Side-chain swaps in a minibinder against a Corynebacterium DUF5318 protein

A tryptophan lies on a strand of the target, a DUF5318 family protein from Corynebacterium, with a phenylalanine, a histidine and a valine nearby. Elsewhere the site mixes leucines with charged side chains. The binder is a 68-residue miniprotein that meets this surface mainly with its second helix and two strands.

Target sequence: MTGVSWTETRNHQLDRQRLLAEYRRGEISAEELRQSSRRLIDAADFHGEPQVRPCPLCGKRTLKNVIWIFGDNLGKIAGTARSRREVEALAETYGDITAHIVEVCVHCRWNVLLREMLVRVGSGTSKPRVEEK

Starting binder: SLEKEFEELLDEYRKNSSSMSNKEVRALMSKIFSIDEELERRGRKKYYIKAIYVGGRITLKFFPIRNQ

Backbone model:
């Protein structure tokens, strides 16, 4: 039985695909698609998961997936980037976490939200509370 | 209508987002995406929506769909 589950609550990849189609047709400029902060780029460099697919704008193998976390129980660590293992540890400590999976090109500054995930503890191994056996 | 409700939320975002907390932005995003998903199920989706992170803040970009 697993202690932590990741459930997709929203998927943005169809919009990504269609925006990129508009870009390839010349209807959207590369400049309109590049908006990354130094903070996001630094987070991707230090904690991002490398991806095998190339950046859709620059073609380089510089894509990283960054996990950005939120939750009412997280206080000042909400709105920070974390590794997958860190998120799972935090969920075990603080309860449910909303995780945004963000694709970032560290070379050309492309970024897009790919997926929204709910990270929670208790799939089959959680300790009972109200239902004490 | 859902189209009108969507446009009202979009207007709220455009007018207020710079002064909203990340929590407030996420709540508004959730409403926007929920209606967008319903519009898509009805074949009435009006925008491609891109969420991006600028300066540690969530920002929404809206791109009109031309082939409706």
């Amino acid at each position: 039985m697993t202690g932590v589950s990741w459930t997709e609550t929203r998927n943005h990849q169809l919009d990504r695909q269609r925006l990129l189609a508009e870009y390839r047709r010349g209807e959207i400029s590369a400049e309109e698609l590049r908006q990354s902060s130094r903070r996001l780029i630094d987070a991707a460099d230090f904690h991002g998961e490398p991806q095998v697919r190339p950046c859709p704008l620059c073609g380089k193998r510089t894509l990283k997936n960054v996990i950005w976390i939120f939750g009412d129980n997280l206080g000042k660590i909400a709105g920070t980037a974390r590794s997958r293992r860190e998120v799972e540890a935090l969920a075990e400590t603080y309860g449910d976490i909303t995780a945004h999976i963000v694709e970032v090109c560290v070379h050309c500054r492309w970024n897009v939200l790919l997926r929204e995930m709910l990270v929670r503890v208790g799939s089959g191994t959680s300790k009972p509370r109200v239902e004490e056996k | 209508s859902l189209e009108k409700e969507f446009e009202e939320l979009l207007d709220e975002y455009r007018k207020n987002s710079s002064s909203m907390s990340n929590k407030e932005v996420r709540a508004l995003m959730s409403k926007i995406f929920s209606i967008d998903e319903e519009l898509e199920r009805r074949g009435r989706k009006k925008y491609y929506i891109k969420a991006i992170y600028v300066g540690g803040r969530i920002t929404l970009k809206f791109f009109p769909i031309r082939n409706q």

Nothing here is measured: every structure and every effect on binding is a computed estimate, plausible but untested. Each step makes a swap in the parent, meaning the best binder so far, and is judged against it.

The first step, K50→I, ranks far lower than the starting design. On the binder's first strand, the lysine rests against target L19 and hydrogen-bonds to the backbone of target L33 and N111. Isoleucine's side chain cannot make such bonds, which may matter in this parent, but the variant has no reliable placement on the target, so the cause is uncertain.

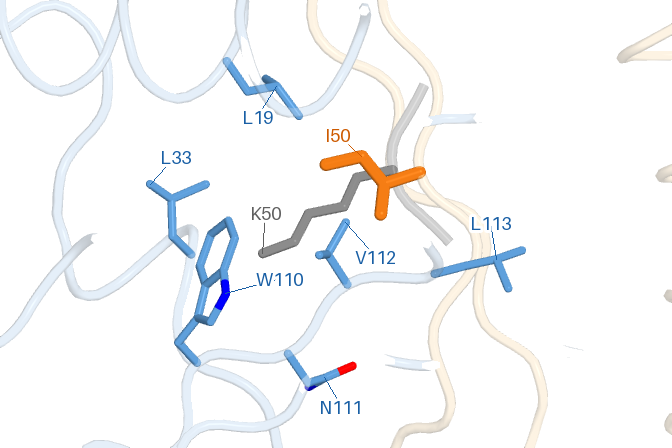
K50→I laid onto the parent's pose, with the old side chain gray, the new one orange, and target residues including L19, L33 and N111 blue. These views use one predicted model apiece and draw its polar contacts as dashes; the text goes by what most predictions agree on, which may be fewer bonds.

R26→L is expected to give a stronger binder. Both side chains reach from the second helix to target F70, and leucine plausibly suits that aromatic ring because it offers a nonpolar surface with no charge to accommodate. Elsewhere, binder E40 gains contact with target R18, while binder K50 and I52 lose touch with target L19 and Q35, respectively. This variant becomes the parent.

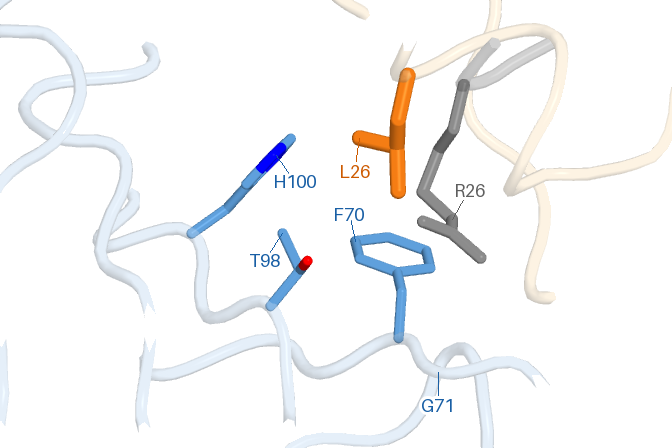
R26→L beside target F70, G71, T98 and H100.

With K61→P, the design underperforms badly in silico. The lysine, on the second strand, only grazes target Q35, so there is little direct contact to lose, yet no convincing complex emerges. Proline lacks a backbone amide hydrogen and restricts the chain's geometry, so it may disturb the strand itself.

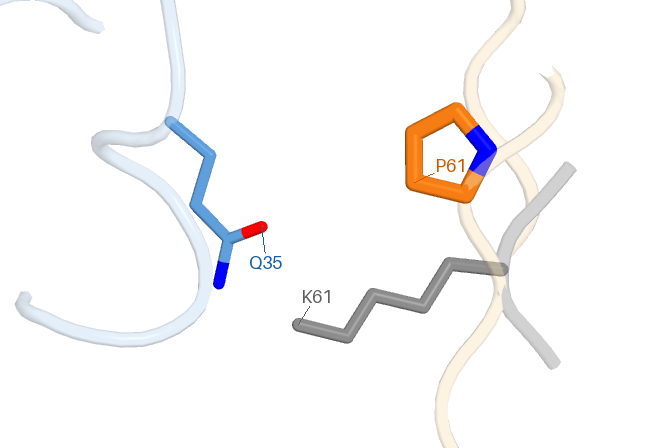
K61→P next to target Q35.

F33→D is predicted to be very harmful. The binder's phenylalanine extends from the second helix to lie against target R10 and H12, whose flat side-chain groups are good partners for a ring. Aspartate might seem a natural match for arginine, but the variant cannot be placed with confidence. A small charged group probably cannot replace the ring's broad surface.

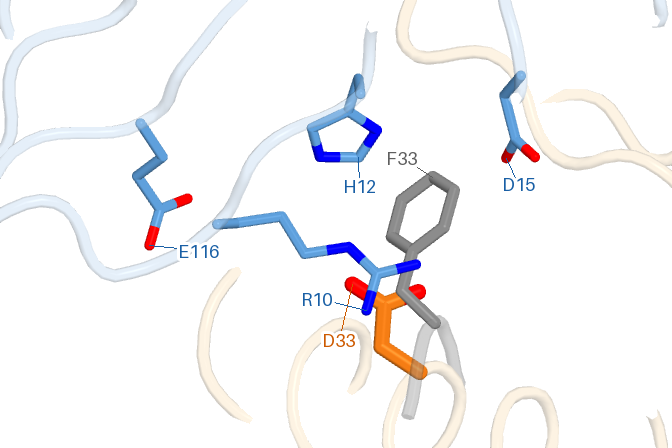
F33→D among target R10, H12, D15 and E116.

Next comes Y48→R, which outperforms the parent in silico. The first-strand tyrosine lies along target R18, L19 and E22 and hydrogen-bonds to E22. Arginine keeps these neighbours and forms a salt bridge with E22, which apparently outweighs the like charge of R18 close by. Binder I52 also regains target Q35, while binder R66 loses its salt bridge to target E27. R48 is carried forward with L26.

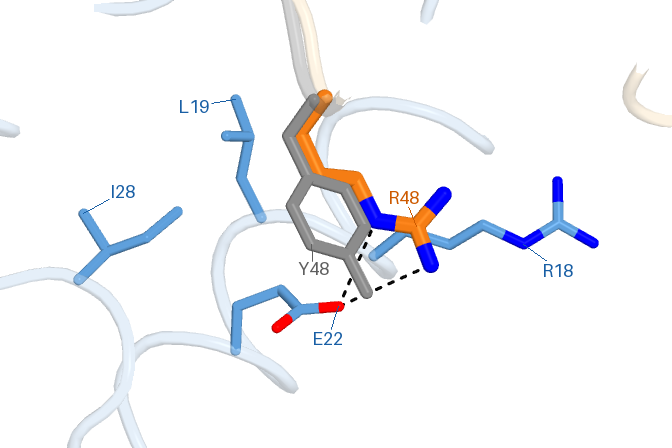
Y48→R with target R18, L19, E22 and I28.

After I58→L, the modelled interaction gets much weaker. Isoleucine on the second strand touches target F70, whereas the leucine variant finds no dependable binding position. The two are isomers, so shape is the likely issue: isoleucine branches right next to the backbone, a feature that strands tend to favor.

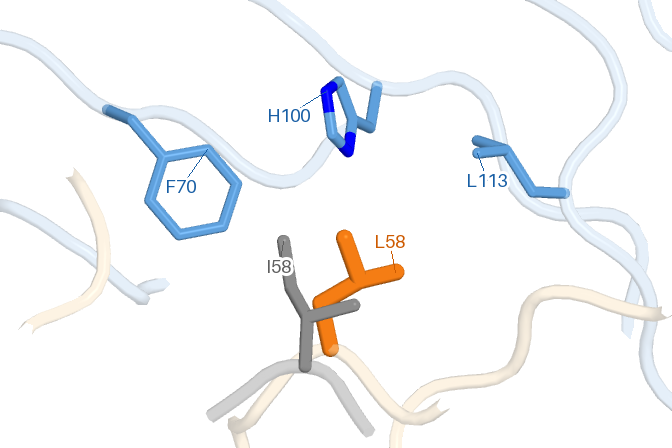
I58→L near target F70, H100 and L113.

F63→Y ranks about level with the parent. This second-strand phenylalanine sits against target I28 and E32, while tyrosine only brushes E32. Binder I52 and K61 lose their contacts with target Q35, and the backbone of binder Y53 loses a hydrogen bond to target S37. These losses seem to cost little, but the parent keeps F63.

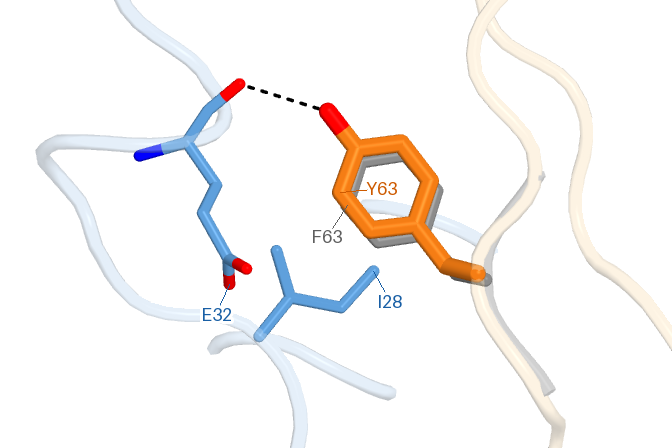
F63→Y alongside target I28 and E32.

S34→A is predicted to be harmless, though no improvement. Serine on the second helix hydrogen-bonds to target R10, and alanine, lacking the hydroxyl, hardly reaches it. The bond may be worth little because water can serve as a partner instead. The serine stays.

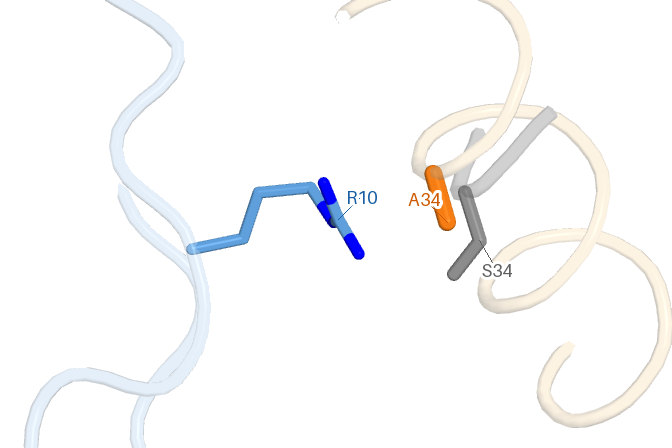
S34→A facing target R10.

K61→F is expected to make a much weaker binder. In the current parent the lysine hydrogen-bonds to target Q35, and phenylalanine simply leans on that residue. The same bond disappears with F63→Y at no evident cost, so the contacts do not explain a drop this large.

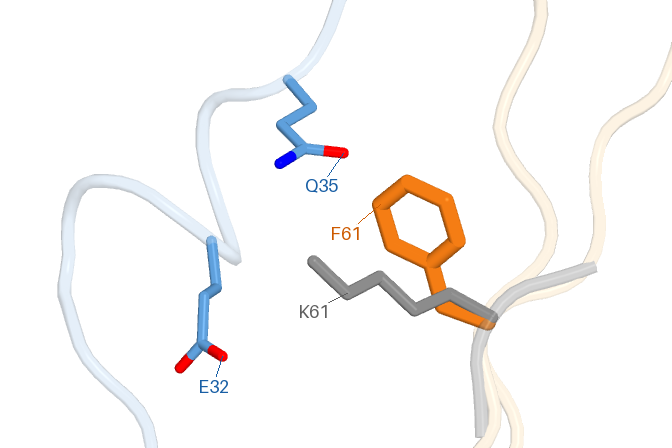
K61→F close to target E32 and Q35.

K50→I, now tried on the parent carrying L26 and R48, ranks higher. Here the lysine touches target L33 and hydrogen-bonds to target N111. Isoleucine instead nestles among target D15, L19, L33 and V112, a largely nonpolar patch that should suit it. Target D15 also gains a salt bridge with binder K45, contact with binder R48 and a hydrogen bond from the backbone of binder I49, and no longer has the like charge of binder E40 nearby. Binder K23 and M29 give up packing against target D72 and H100, respectively.

I50 joins the parent. The same swap ranks far lower in the first step, so its effect appears to depend on R26→L + Y48→R, although no variant shows whether one or both are needed.

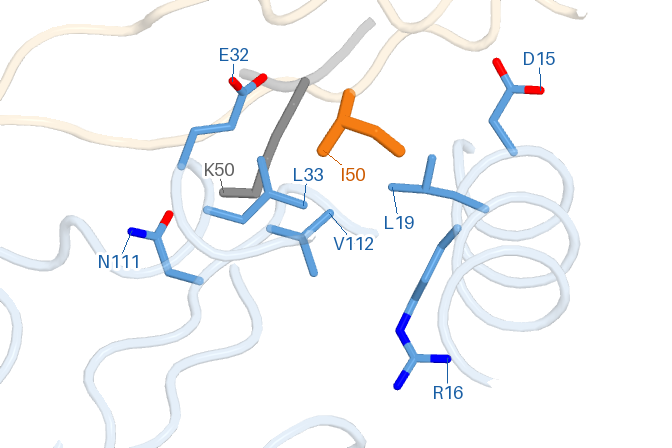
K50→I surrounded by target residues including D15, L19, L33, N111 and V112.

The modelled interaction becomes far weaker with F33→V. The parent's ring still lies on target R10 and H12, and without it no trustworthy complex is predicted. Valine is nonpolar, so aspartate's charge is unlikely to be the whole problem at this position. Both replacements are short and lack a flat face.

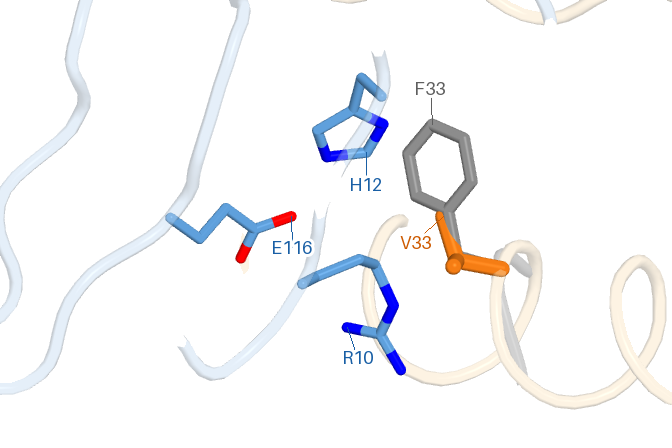
F33→V laid onto the parent's pose, with target R10, H12 and E116.

I58→M underperforms by a wide margin in silico. Methionine contacts target H100 and L113 in place of F70. Along the first strand, binder R48 loses target D15, and binder I50 and I52 both lose target L33. Together with the leucine result, this suggests that the position needs isoleucine's particular shape as well as its hydrophobicity.

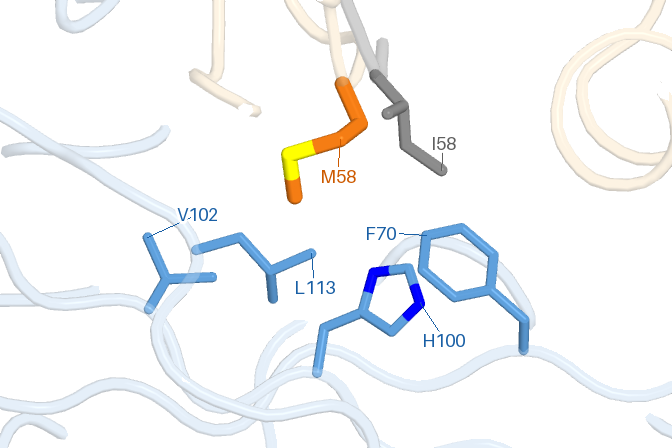
I58→M amid target F70, H100, V102 and L113.

Y53→V ranks far below the parent. This first-strand tyrosine fits against target W68, F70, H100 and V102 and hydrogen-bonds to H100, while its backbone bonds to target N111. The valine variant has no credible docked arrangement. Presumably so short a side chain cannot span the aromatic patch, and it has no hydroxyl to offer the histidine.

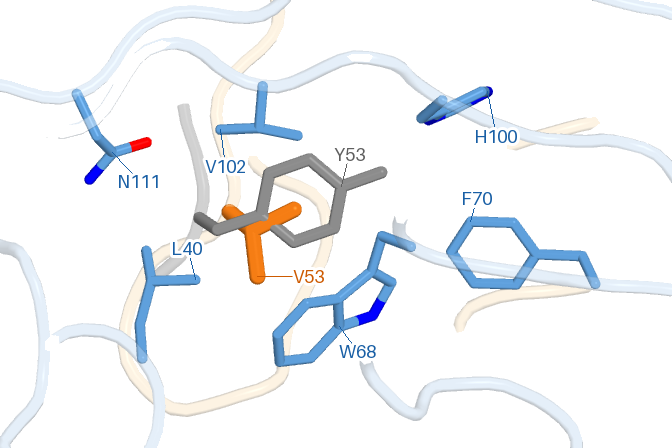
Y53→V laid onto the parent's pose, near target W68, F70, H100, V102 and N111.

F33→L is also expected to be a far weaker binder. Leucine is larger than valine and comfortable in a helix, yet the placement again becomes unreliable. With aspartate, valine and leucine all faring poorly, the simplest inference is that target R10 and H12 favor an aromatic ring.

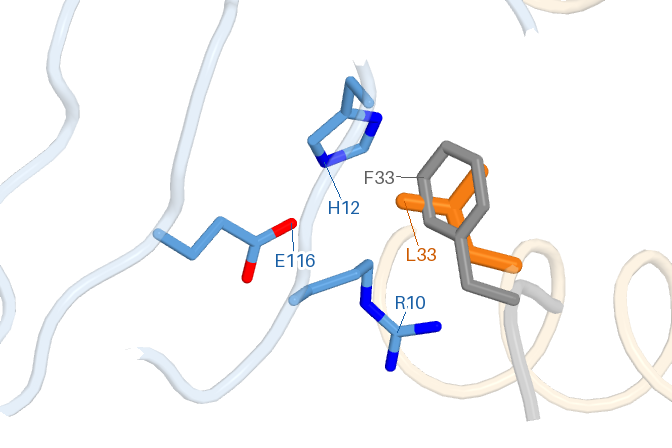
F33→L opposite target R10, H12 and E116.

Y53→W is predicted to be severely harmful. The binder adopts a different pose, in which tryptophan lies against target L19, I28, E32, L33 and V112 and hydrogen-bonds to the backbone of E32 and L33. Its own backbone bonds to target N111 and L113, but tyrosine's contacts around target W68 and H100 are gone. That patch seems to fit tyrosine better than either a smaller or a larger residue, and the new contacts do not compensate.

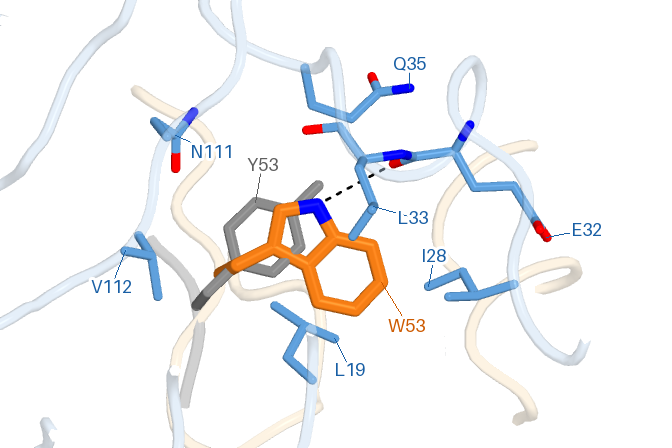
Y53→W with the parent laid onto the new pose, showing target residues including L19, I28, E32, L33 and V112.

I52→M ranks lower than the parent. Both side chains reach from the first strand to target L33, Q35 and N111, but their neighbours are affected: binder R48 and I50 lose contact with target D15, and I50 also leaves target L33. The stiffer isoleucine may hold this stretch of strand in place better than flexible methionine does.

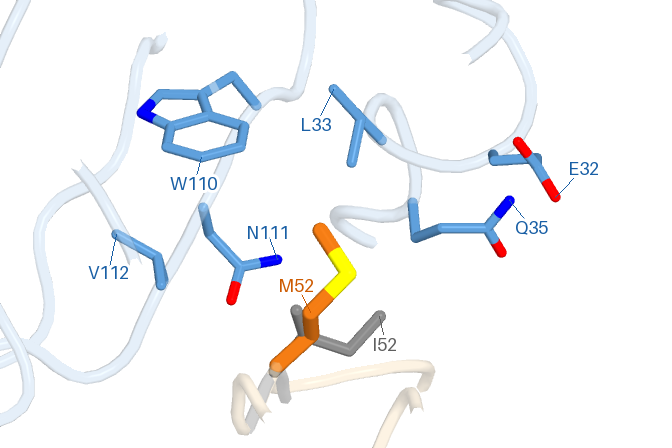
I52→M with nearby target residues including L33, Q35 and N111.

The best design overall carries R26→L + Y48→R + K50→I. It ranks far higher than the start, and its interface is predicted with confidence.

Final binder: SLEKEFEELLDEYRKNSSSMSNKEVLALMSKIFSIDEELERRGRKKYRIIAIYVGGRITLKFFPIRNQ

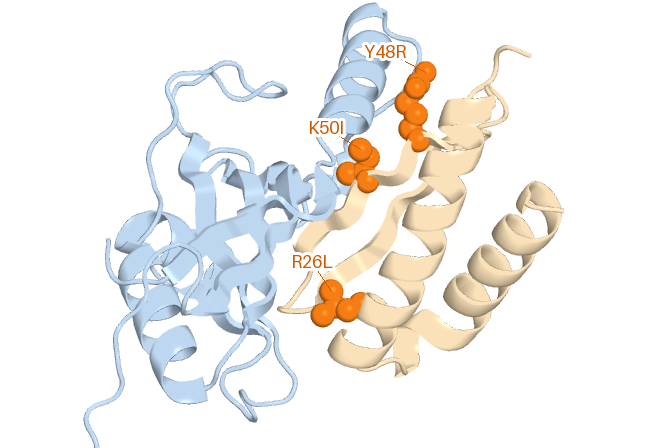
The whole final complex, with the target pale blue, the binder pale orange, and the side chains from R26→L + Y48→R + K50→I as orange spheres.

The predictions favor a binder whose first strand lies closely along the target, with backbone hydrogen bonds from binder I49, A51 and Y53 to target D15, L113 and N111, respectively. On that strand they favor arginine at 48 to pair with target E22, isoleucines at 50 and 52 around target L33, and tyrosine at 53 for the patch formed by target W68, F70, H100 and V102. The preference for I50 is seen only with L26 and R48 present. Binder L26 and I58 supply nonpolar contact with target F70, and binder F33 presents a ring to target R10 and H12.

Binder positions 34 and 63 tolerate the conservative swaps tried. The changes to avoid, by these predictions, are non-aromatic residues at 33, valine or tryptophan at 53, proline or phenylalanine in place of K61, and even mild-looking replacements for isoleucine at 52 and 58.